Target, a HIT domain-containing protein from Acetatifactor: MKALKRAIMKVARSRIGGVLASFCVRRCLCLLPVKVEASSAEFVMMRHPQPIARWHAVIVPRRRFPDVEALLQDERAWAAFAAFAEAHVDFREVSMCCNFGARQEVKQVHFHVLSREALAEKADEETESFEMEGRKACFSSRGNAYMDAADLACAAFVRKAFSEEKSRRPGGFSLIWRLGQWG

Starting design, a 72-residue minibinder: PSESEDEDEAALRQDIKDLVENFAHDPDVDPEEVAMLMSMTAKQLAAYLFMIMMFISDGDMKSLRKAFGLDN

A model of the two together, with the target as the first chain:
């Protein structure tokens, strides 16, 4: 199993792995041994079978989007994602994380939704921030870009925050949404 | 649209089978495990690979732990 798992993960990091992930969600969802917490025509939220927090779920689009940058460039798709999150993710109880670049193994965009106790935000250090029209993103030494969950639907702001962090950490970083501002 | 979608699915199905067959070229990989995978339907194989890639693998989880301050 160990050698087979390594071989599978080489595939996951390729374009084919991401296409396979999208195909699986579109055509094979009923075969997955996971609890589907919510679904729509565009997105599926699945309970993680090996959680790292008291609550851990993963949101995956049905359509092929290799990463969060690609999803953000499709305004209708991002709006649909934000609406899905508004309907099914209670940010009073959870944080949401999306890995980008080298931090993202499977090349189909996905969002981790974790109960709030998992995020050790106070131990993270803000190194810089970005503000746009009353919205704030905080960039940290841990390689995170923190945003208020209330700003998720503002694609222009999220896109700008993404671009700012990408310029600082072109190799990879994490986007994190939760309620409230840093500090 | 449906003929184009059917051709895309058929091509992906074949690509998956070819990739799995190539796993047997690694001498550390158990050929019985590869044979099991090759006996699956394309949907079963996609679901199996999806579970390993998305949930069982340590790669994305390592980055997630680092982002959340859960690594040691």
């Amino acid at each position: 199993m160990k050698a087979l798992k390594r071989a599978i993960m080489k595939v996951a990091r390729s374009r084919i792995g991401g296409v396979l992930a999208s195909f699986c969600v579109r055509r094979c969802l009923c075969l997955l041994p996971v609890k589907v917490e919510a679904s729509s025509a565009e997105f599926v939220m699945m309970r993680h079978p090996q959680p790292i927090a008291r609550w851990h779920a993963v949101i995956v689009p049905r359509r092929r989007f290799p990463d969060v940058e690609a999803l953000l460039q499709d305004e209708r798709a991002w709006a649909a994602f934000a609406a899905f999150a508004e309907a099914h993710v209670d940010f009073r109880e959870v944080s949401m994380c999306c890995n980008f670049g080298a931090r993202q193994e499977v090349k189909q965009v996905h969002f981790h939704v974790l109960s709030r106790e998992a995020l050790a935000e106070k131990a993270d250090e803000e190194t810089e921030s970005f503000e746009m029209e009353g919205r704030k993103a905080c960039f940290s030494s841990r390689g995170n870009a923190y945003m208020d969950a209330a700003d998720l639907a503002c694609a222009a702001f999220v896109r700008k925050a993404f671009s700012e962090e990408k310029s600082r950490r072109p190799g990879g970083f994490s986007l994190i949404w939760r309620l409230g501002q840093w500090g | 649209p449906s003929e184009s979608e059917d051709e895309d699915e058929a091509a992906l199905r074949q690509d998956i089978k070819d990739l799995v067959e190539n796993f047997a070229h690694d001498p550390d990989v158990d050929p019985e495990e590869v044979a099991m995978l090759m006996s699956m339907t394309a949907k079963q194989l996609a679901a199996y690979l999806f579970m390993i890639m998305m949930f069982i693998s340590d790669g994305d989880m390592k980055s997630l732990r680092k982002a959340f301050g859960l690594d040691n």

The site ran from the target's largely nonpolar N-terminal helices, across a patch around V34, M46 and V58, to the R103–H110 loop and a strand surface bearing C97 and L114. All structures and binding outcomes here were computed, not measured. Mutated residues belong to the binder, and their contact partners to the target.

The first design combined D60→L and G69→F. D60, in helix 4, had hydrogen-bonded to target H110 and H112, while G69 grazed A120 and R142. The calculation disfavored the pair. Neither new side chain found a steady partner, and leucine's inability to replace those hydrogen bonds probably contributed.

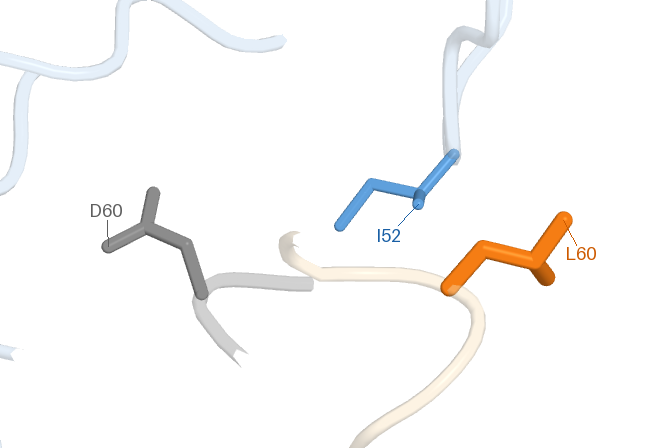
D60→L near target I52, with the old side chain gray, the new one orange and target residues blue. These views use one predicted model apiece and draw its polar contacts as dashes; the text goes by what most predictions agree on, which may be fewer bonds.

F23→R, V29→F and L49→E altered residues lying against the target's N-terminal helices: F23 on L4, A7, I8 and V11, V29 on A3 and L4, and L49 on I8 and L20. The predicted loss was large. No reliable pose emerged, plausibly because two charges now faced a nonpolar surface.

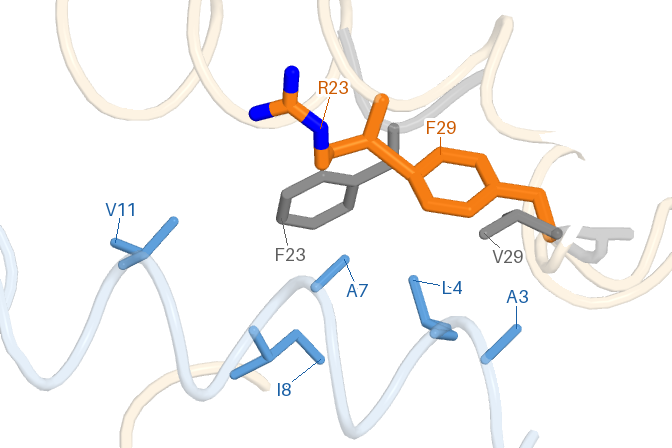
F23→R and V29→F, overlaid on the earlier pose beside target A3, L4, A7, I8 and V11.

Next, F23→Y was paired with L64→F, whose leucine had nestled among target I52, C97, H112 and L114. This was expected to hurt badly. Tyrosine kept only A7, phenylalanine touched I52 and H56, and binder D60 lost its histidine bonds. Extra bulk may have unseated helix 4.

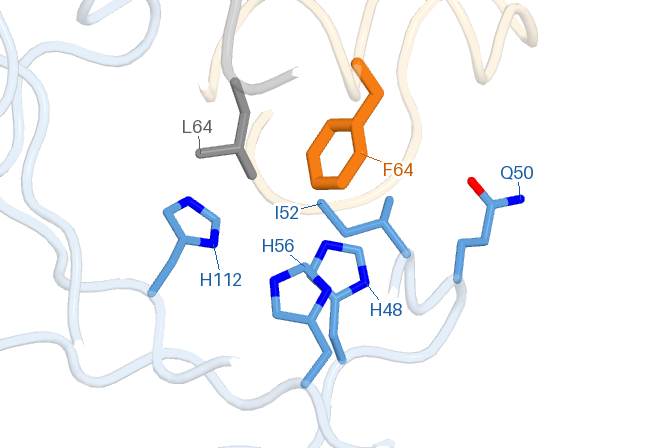
L64→F near target I52, H56 and H112.

S57→D changed a loop serine resting on target M9 and came with G69→F. The design was predicted to diminish binding. F69 reached K122 and R142, but D57 sat near the like-charged E105, a possible source of repulsion.

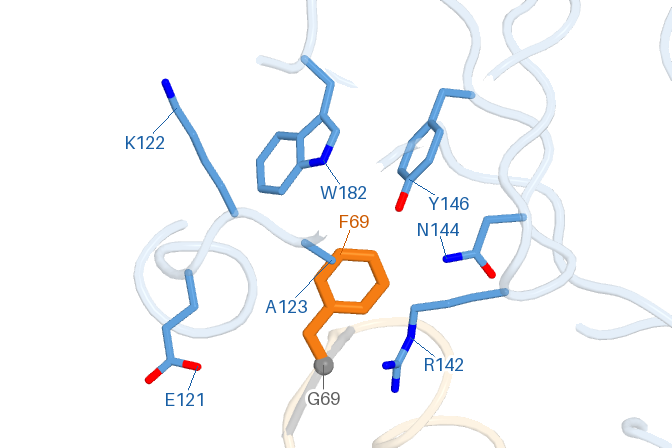
G69→F among target K122, R142, N144 and Y146.

E33→H and I56→Q followed. E33, in helix 2, had touched target M1 and L4 and hydrogen-bonded to the M1 backbone; in helix 3, the backbone of I56 bonded to K5. The calculation favored this design, making it the best so far, and both mutations were carried forward. H33 kept the packing and Q56 the K5 bond, while binder S57 gained a hydrogen bond to target E105. The contacts did not show which mutation mattered.

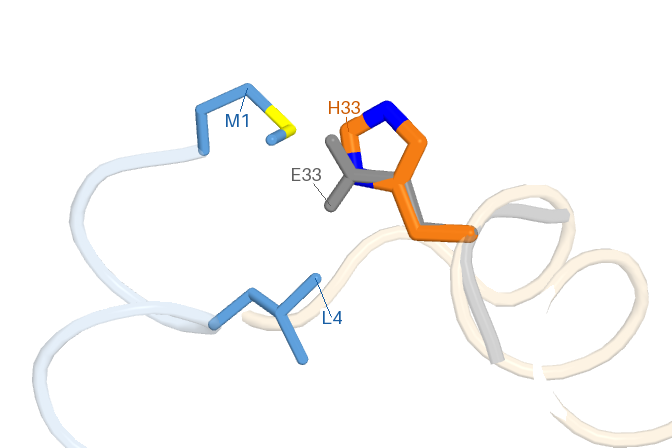
E33→H beside target M1 and L4.

On that background came E5→Y, Q44→I and F50→W. E5 had formed a salt bridge with target R27, Q44 had brushed L31, and F50 had sat among A21, C24, V25, L32 and M46. A large predicted loss resulted. W50 kept the same neighbors, but the bridge vanished and helix 1 lost packing on target I16, L20 and F23. Either the missing charge or the larger ring could have shifted that helix.

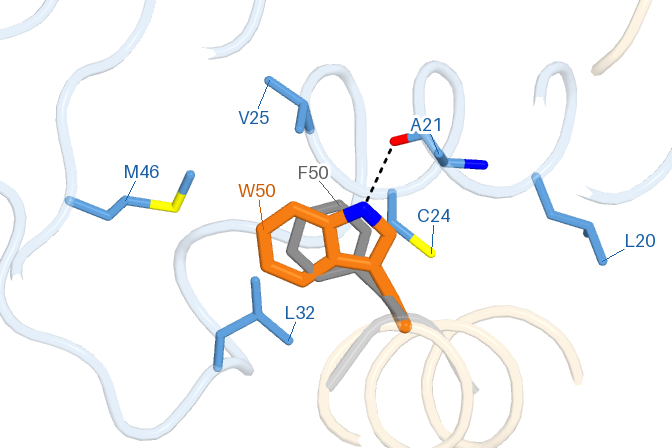
F50→W among target A21, C24, V25, L32 and M46.

Another design carried D6→G, I52→V and M53→I. D6 had no steady partner, binder I52 touched target I8, and M53 lay on A12, G17 and L20. Predicted binding was essentially unchanged, and the mutations were not kept. V52 still met I8, and I53 traded L20 for M9, suggesting some tolerance for aliphatic swaps.

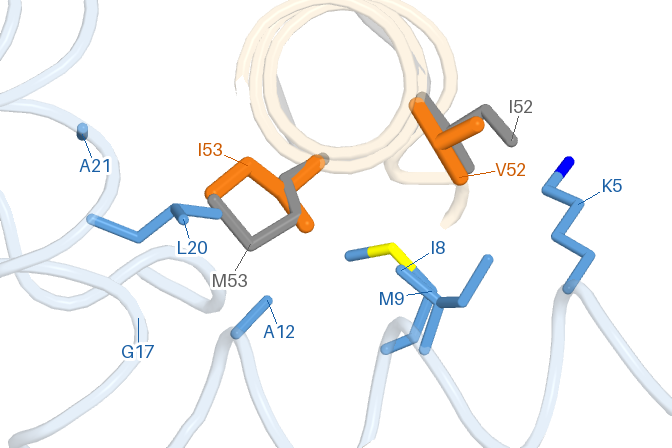
M53→I and I52→V near target I8, M9, A12, G17 and L20.

I16→L, A42→F and K43→F were tried together. Binder I16 had rested on target L20; in helix 3, A42 had no lasting contact and K43 touched C28. The set was predicted to boost binding and became the best design so far. L16 only skimmed L20, but both new rings met target F23, and F43 also lay against R27 and C28. Covering that aromatic patch was a likely benefit, though no mutation was tested alone.

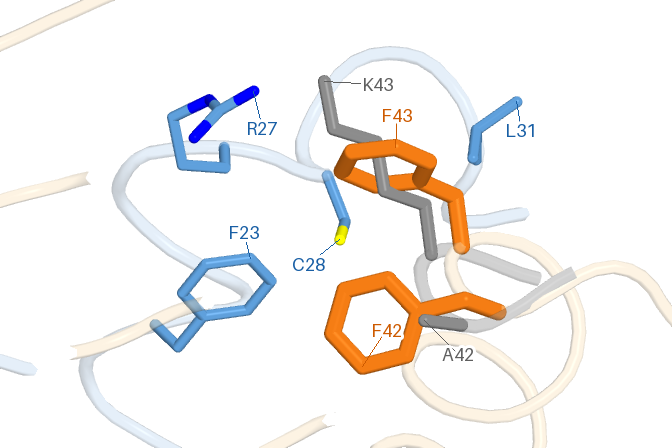
K43→F and A42→F beside target F23, R27, C28 and L31.

M51→F, M53→Y and F55→I all fell in helix 3. M51 had covered target L32 to V34, M53 the helical surface from I8 to L20, and F55 a pocket of V34, M46, H48, P49 and V58. The calculation strongly disfavored them. F51 shifted toward P49 and Y53 toward V106, while I55 touched just P49 and Q50. Vacating the pocket probably contributed.

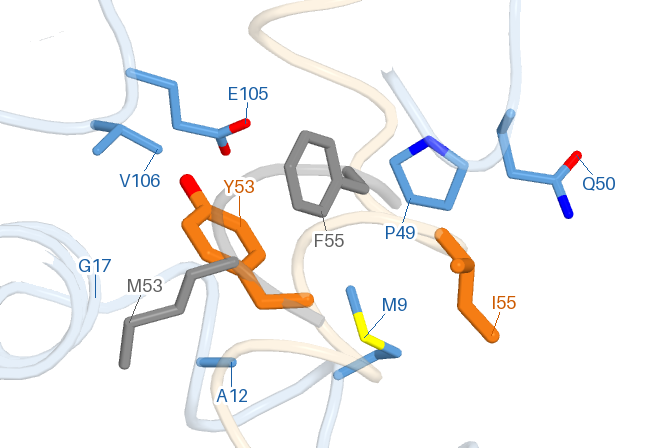
M53→Y and F55→I with target M9, A12, P49, Q50 and V106.

F43→Y, S57→M and D60→K changed the ring lying on target F23, R27 and C28, the serine bonded to E105, and the aspartate bonded to H110 and the E105–V106 backbone. They were expected to hurt. Y43 retained only F23, M57 packed on M9, E105 and V106, and K60 had no stable partner. Packing apparently did not make up for the lost hydrogen bonds.

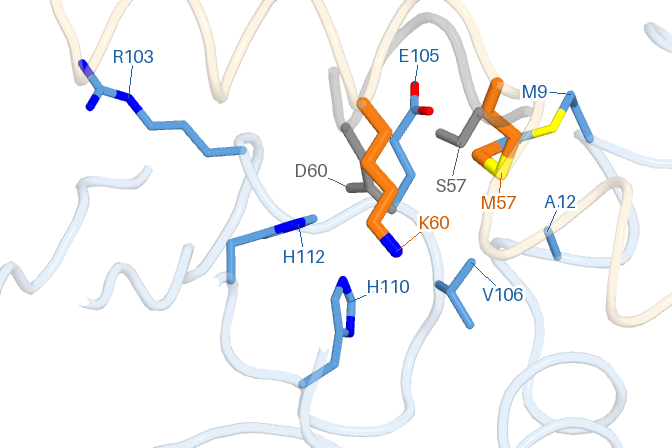
D60→K and S57→M near target M9, E105, V106 and H110.

F55→H revisited the pocket, alongside S63→Q at a serine hydrogen-bonded to the backbone of target R103. Predicted binding fell sharply. H55 reached only P49 and Q50, and Q63 touched R103 without the bond. A smaller, polar ring seemed a poor match for the mostly nonpolar pocket.

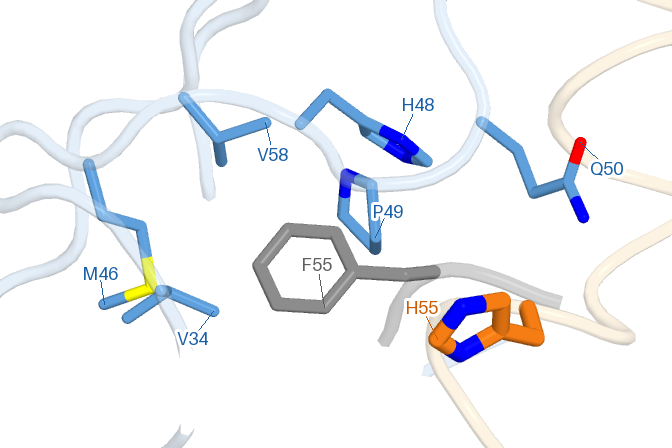
F55→H with target V34, M46, H48, P49, Q50 and V58.

F55→A removed the same pocket-filling ring, while D60→N neutralized the aspartate at the target's E105 loop. The outcome was a large predicted loss. N60 kept bonds to E105 and H110, whereas A55 sat out by P49 and Q50. The empty pocket was the likelier cause, though the lost charge could also have counted.

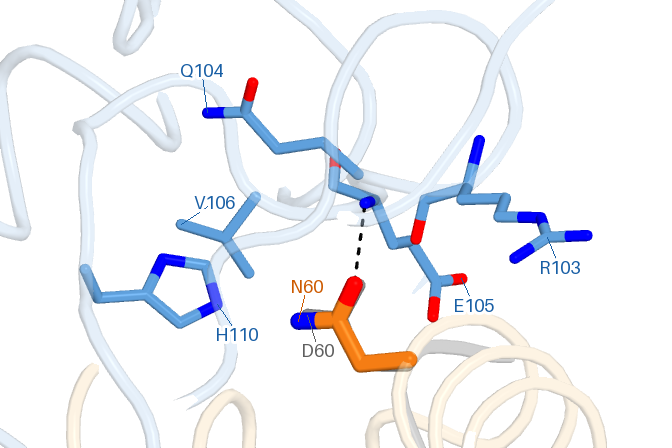
D60→N beside target R103, E105, V106 and H110.

In helix 1, E9→Y replaced a salt-bridge partner of target R27, and F23→D a ring lying on L4, A7 and I8. The calculation disfavored the combination. Y9 stayed on target F23 without the bridge, and D23 touched only L4, where a carboxylate was presumably costly to desolvate.

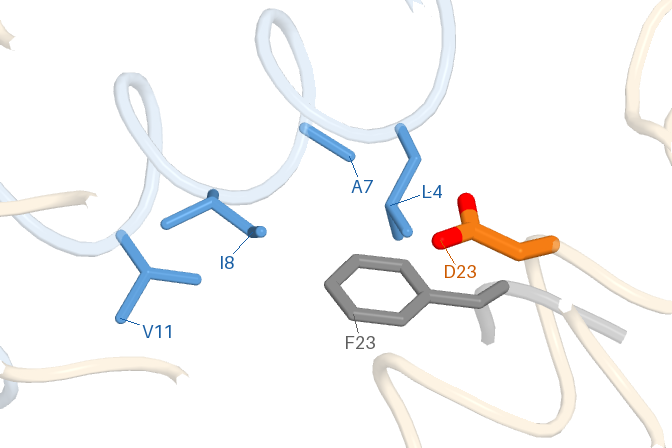
F23→D near target L4, A7, I8 and V11.

F50→L, F55→N and F68→Y changed the two rings that met target M46 and a helix 4 ring seated on S95, C97, L114, A118 and L119. Together they were predicted to diminish binding. L50 lost V25 and M46, N55 left the pocket to bond with Q50, and Y68 stayed seated and hydrogen-bonded to S95. The new bonds seemingly could not offset the lost packing.

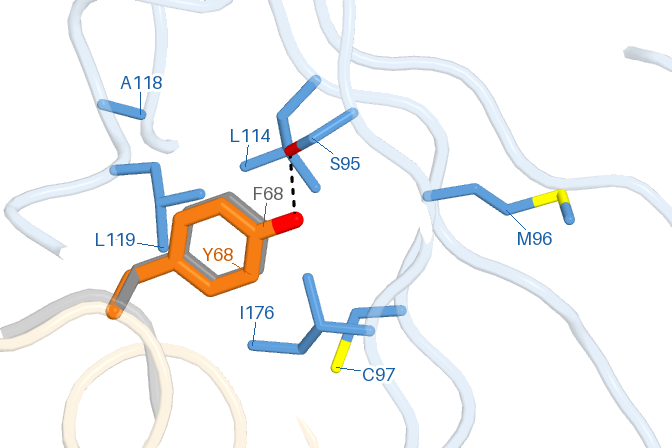
F68→Y among target S95, C97, L114, A118, L119 and I176.

P1→M, L49→K and L70→V involved a terminal proline with no steady partner, the leucine on target I8 and L20, and a tail leucine on I52 and A118. These were expected to hurt severely. The binder could not be placed with confidence. As with L49→E, a charge against nonpolar side chains was a plausible cause.

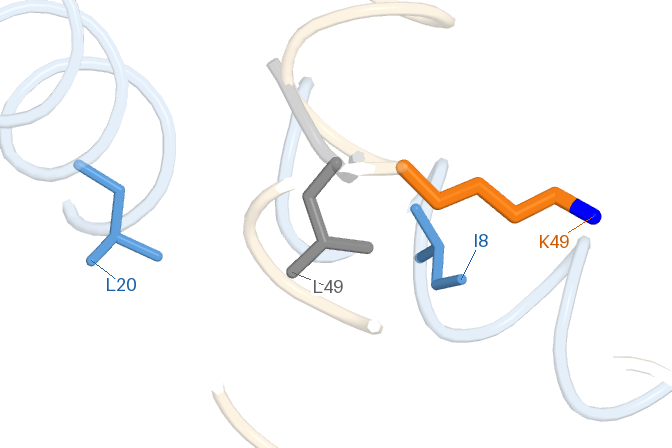
L49→K with target I8 and L20.

L64→H and R65→I altered helix 4 neighbors that both touched target I52, with L64 also meeting C97, H112 and L114. A predicted loss followed. H64 held only C97 and I65 made no steady contact, suggesting that leucine fitted this recess better than a polar ring.

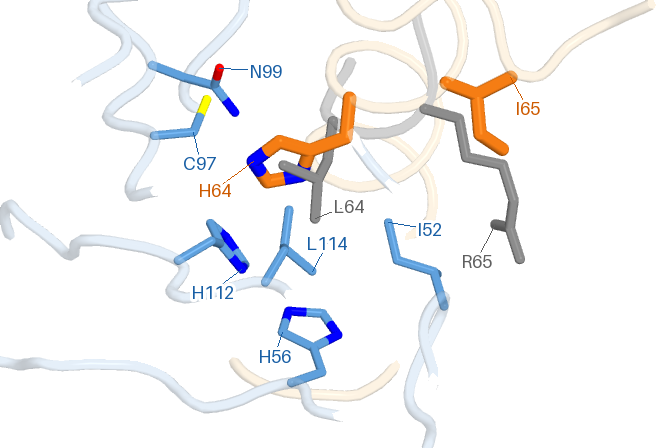
L64→H and R65→I near target I52, C97, H112 and L114.

D15→A and F23→L changed a helix 1 aspartate lying against target I16 and the ring on L4, A7 and I8. The pair brought a predicted gain and was kept. A15 stayed on I16, L23 touched only L4, and binder D8 moved its salt bridge from target R26 to R15. Removing a charge beside I16 may have helped, while leucine kept position 23 nonpolar.

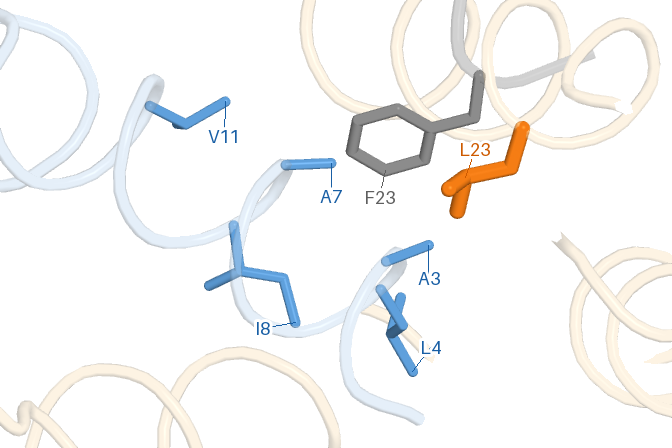
F23→L beside target A3, L4, A7, I8 and V11.

That design was the best overall, and the calculation strongly favored it over the start. It carried D15→A, I16→L, F23→L, E33→H, A42→F, K43→F and I56→Q.

Its sequence: PSESEDEDEAALRQALKDLVENLAHDPDVDPEHVAMLMSMTFFQLAAYLFMIMMFQSDGDMKSLRKAFGLDN

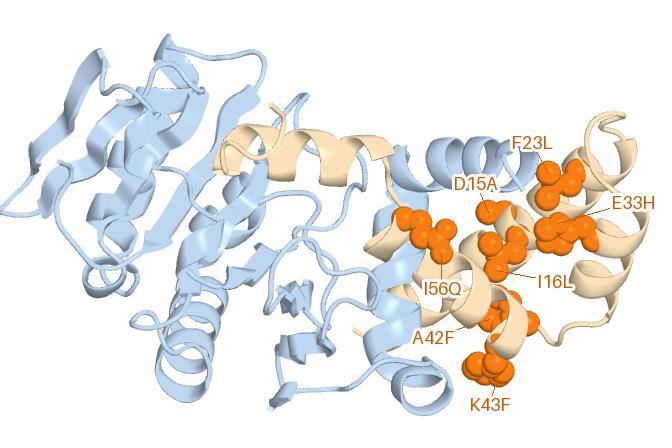
The final complex, with the target pale blue, the binder pale orange and side chains that differ from the start as orange spheres.

The predictions favored a binder with a broad nonpolar face on helix 3: phenylalanines at 42 and 43 over target F23, leucine at 49 against target I8, and phenylalanines at 50 and 55 around target M46. Every design that replaced F55 vacated its pocket and was disfavored. In helix 4, they favored D60 and S63 hydrogen-bonding to the target's R103–H110 loop, with L64 and F68 on the strand surface around target C97 and L114. In helix 1, they favored nonpolar side chains at 15 and 23, with acidic residues near the target's arginines.

Because mutations always came in groups, each preference remained an inference. The features associated with predicted losses were a charge at binder position 23 or 49, a smaller residue at 55, a larger ring at 50, a ring at 64, and any of the tested replacements for D60.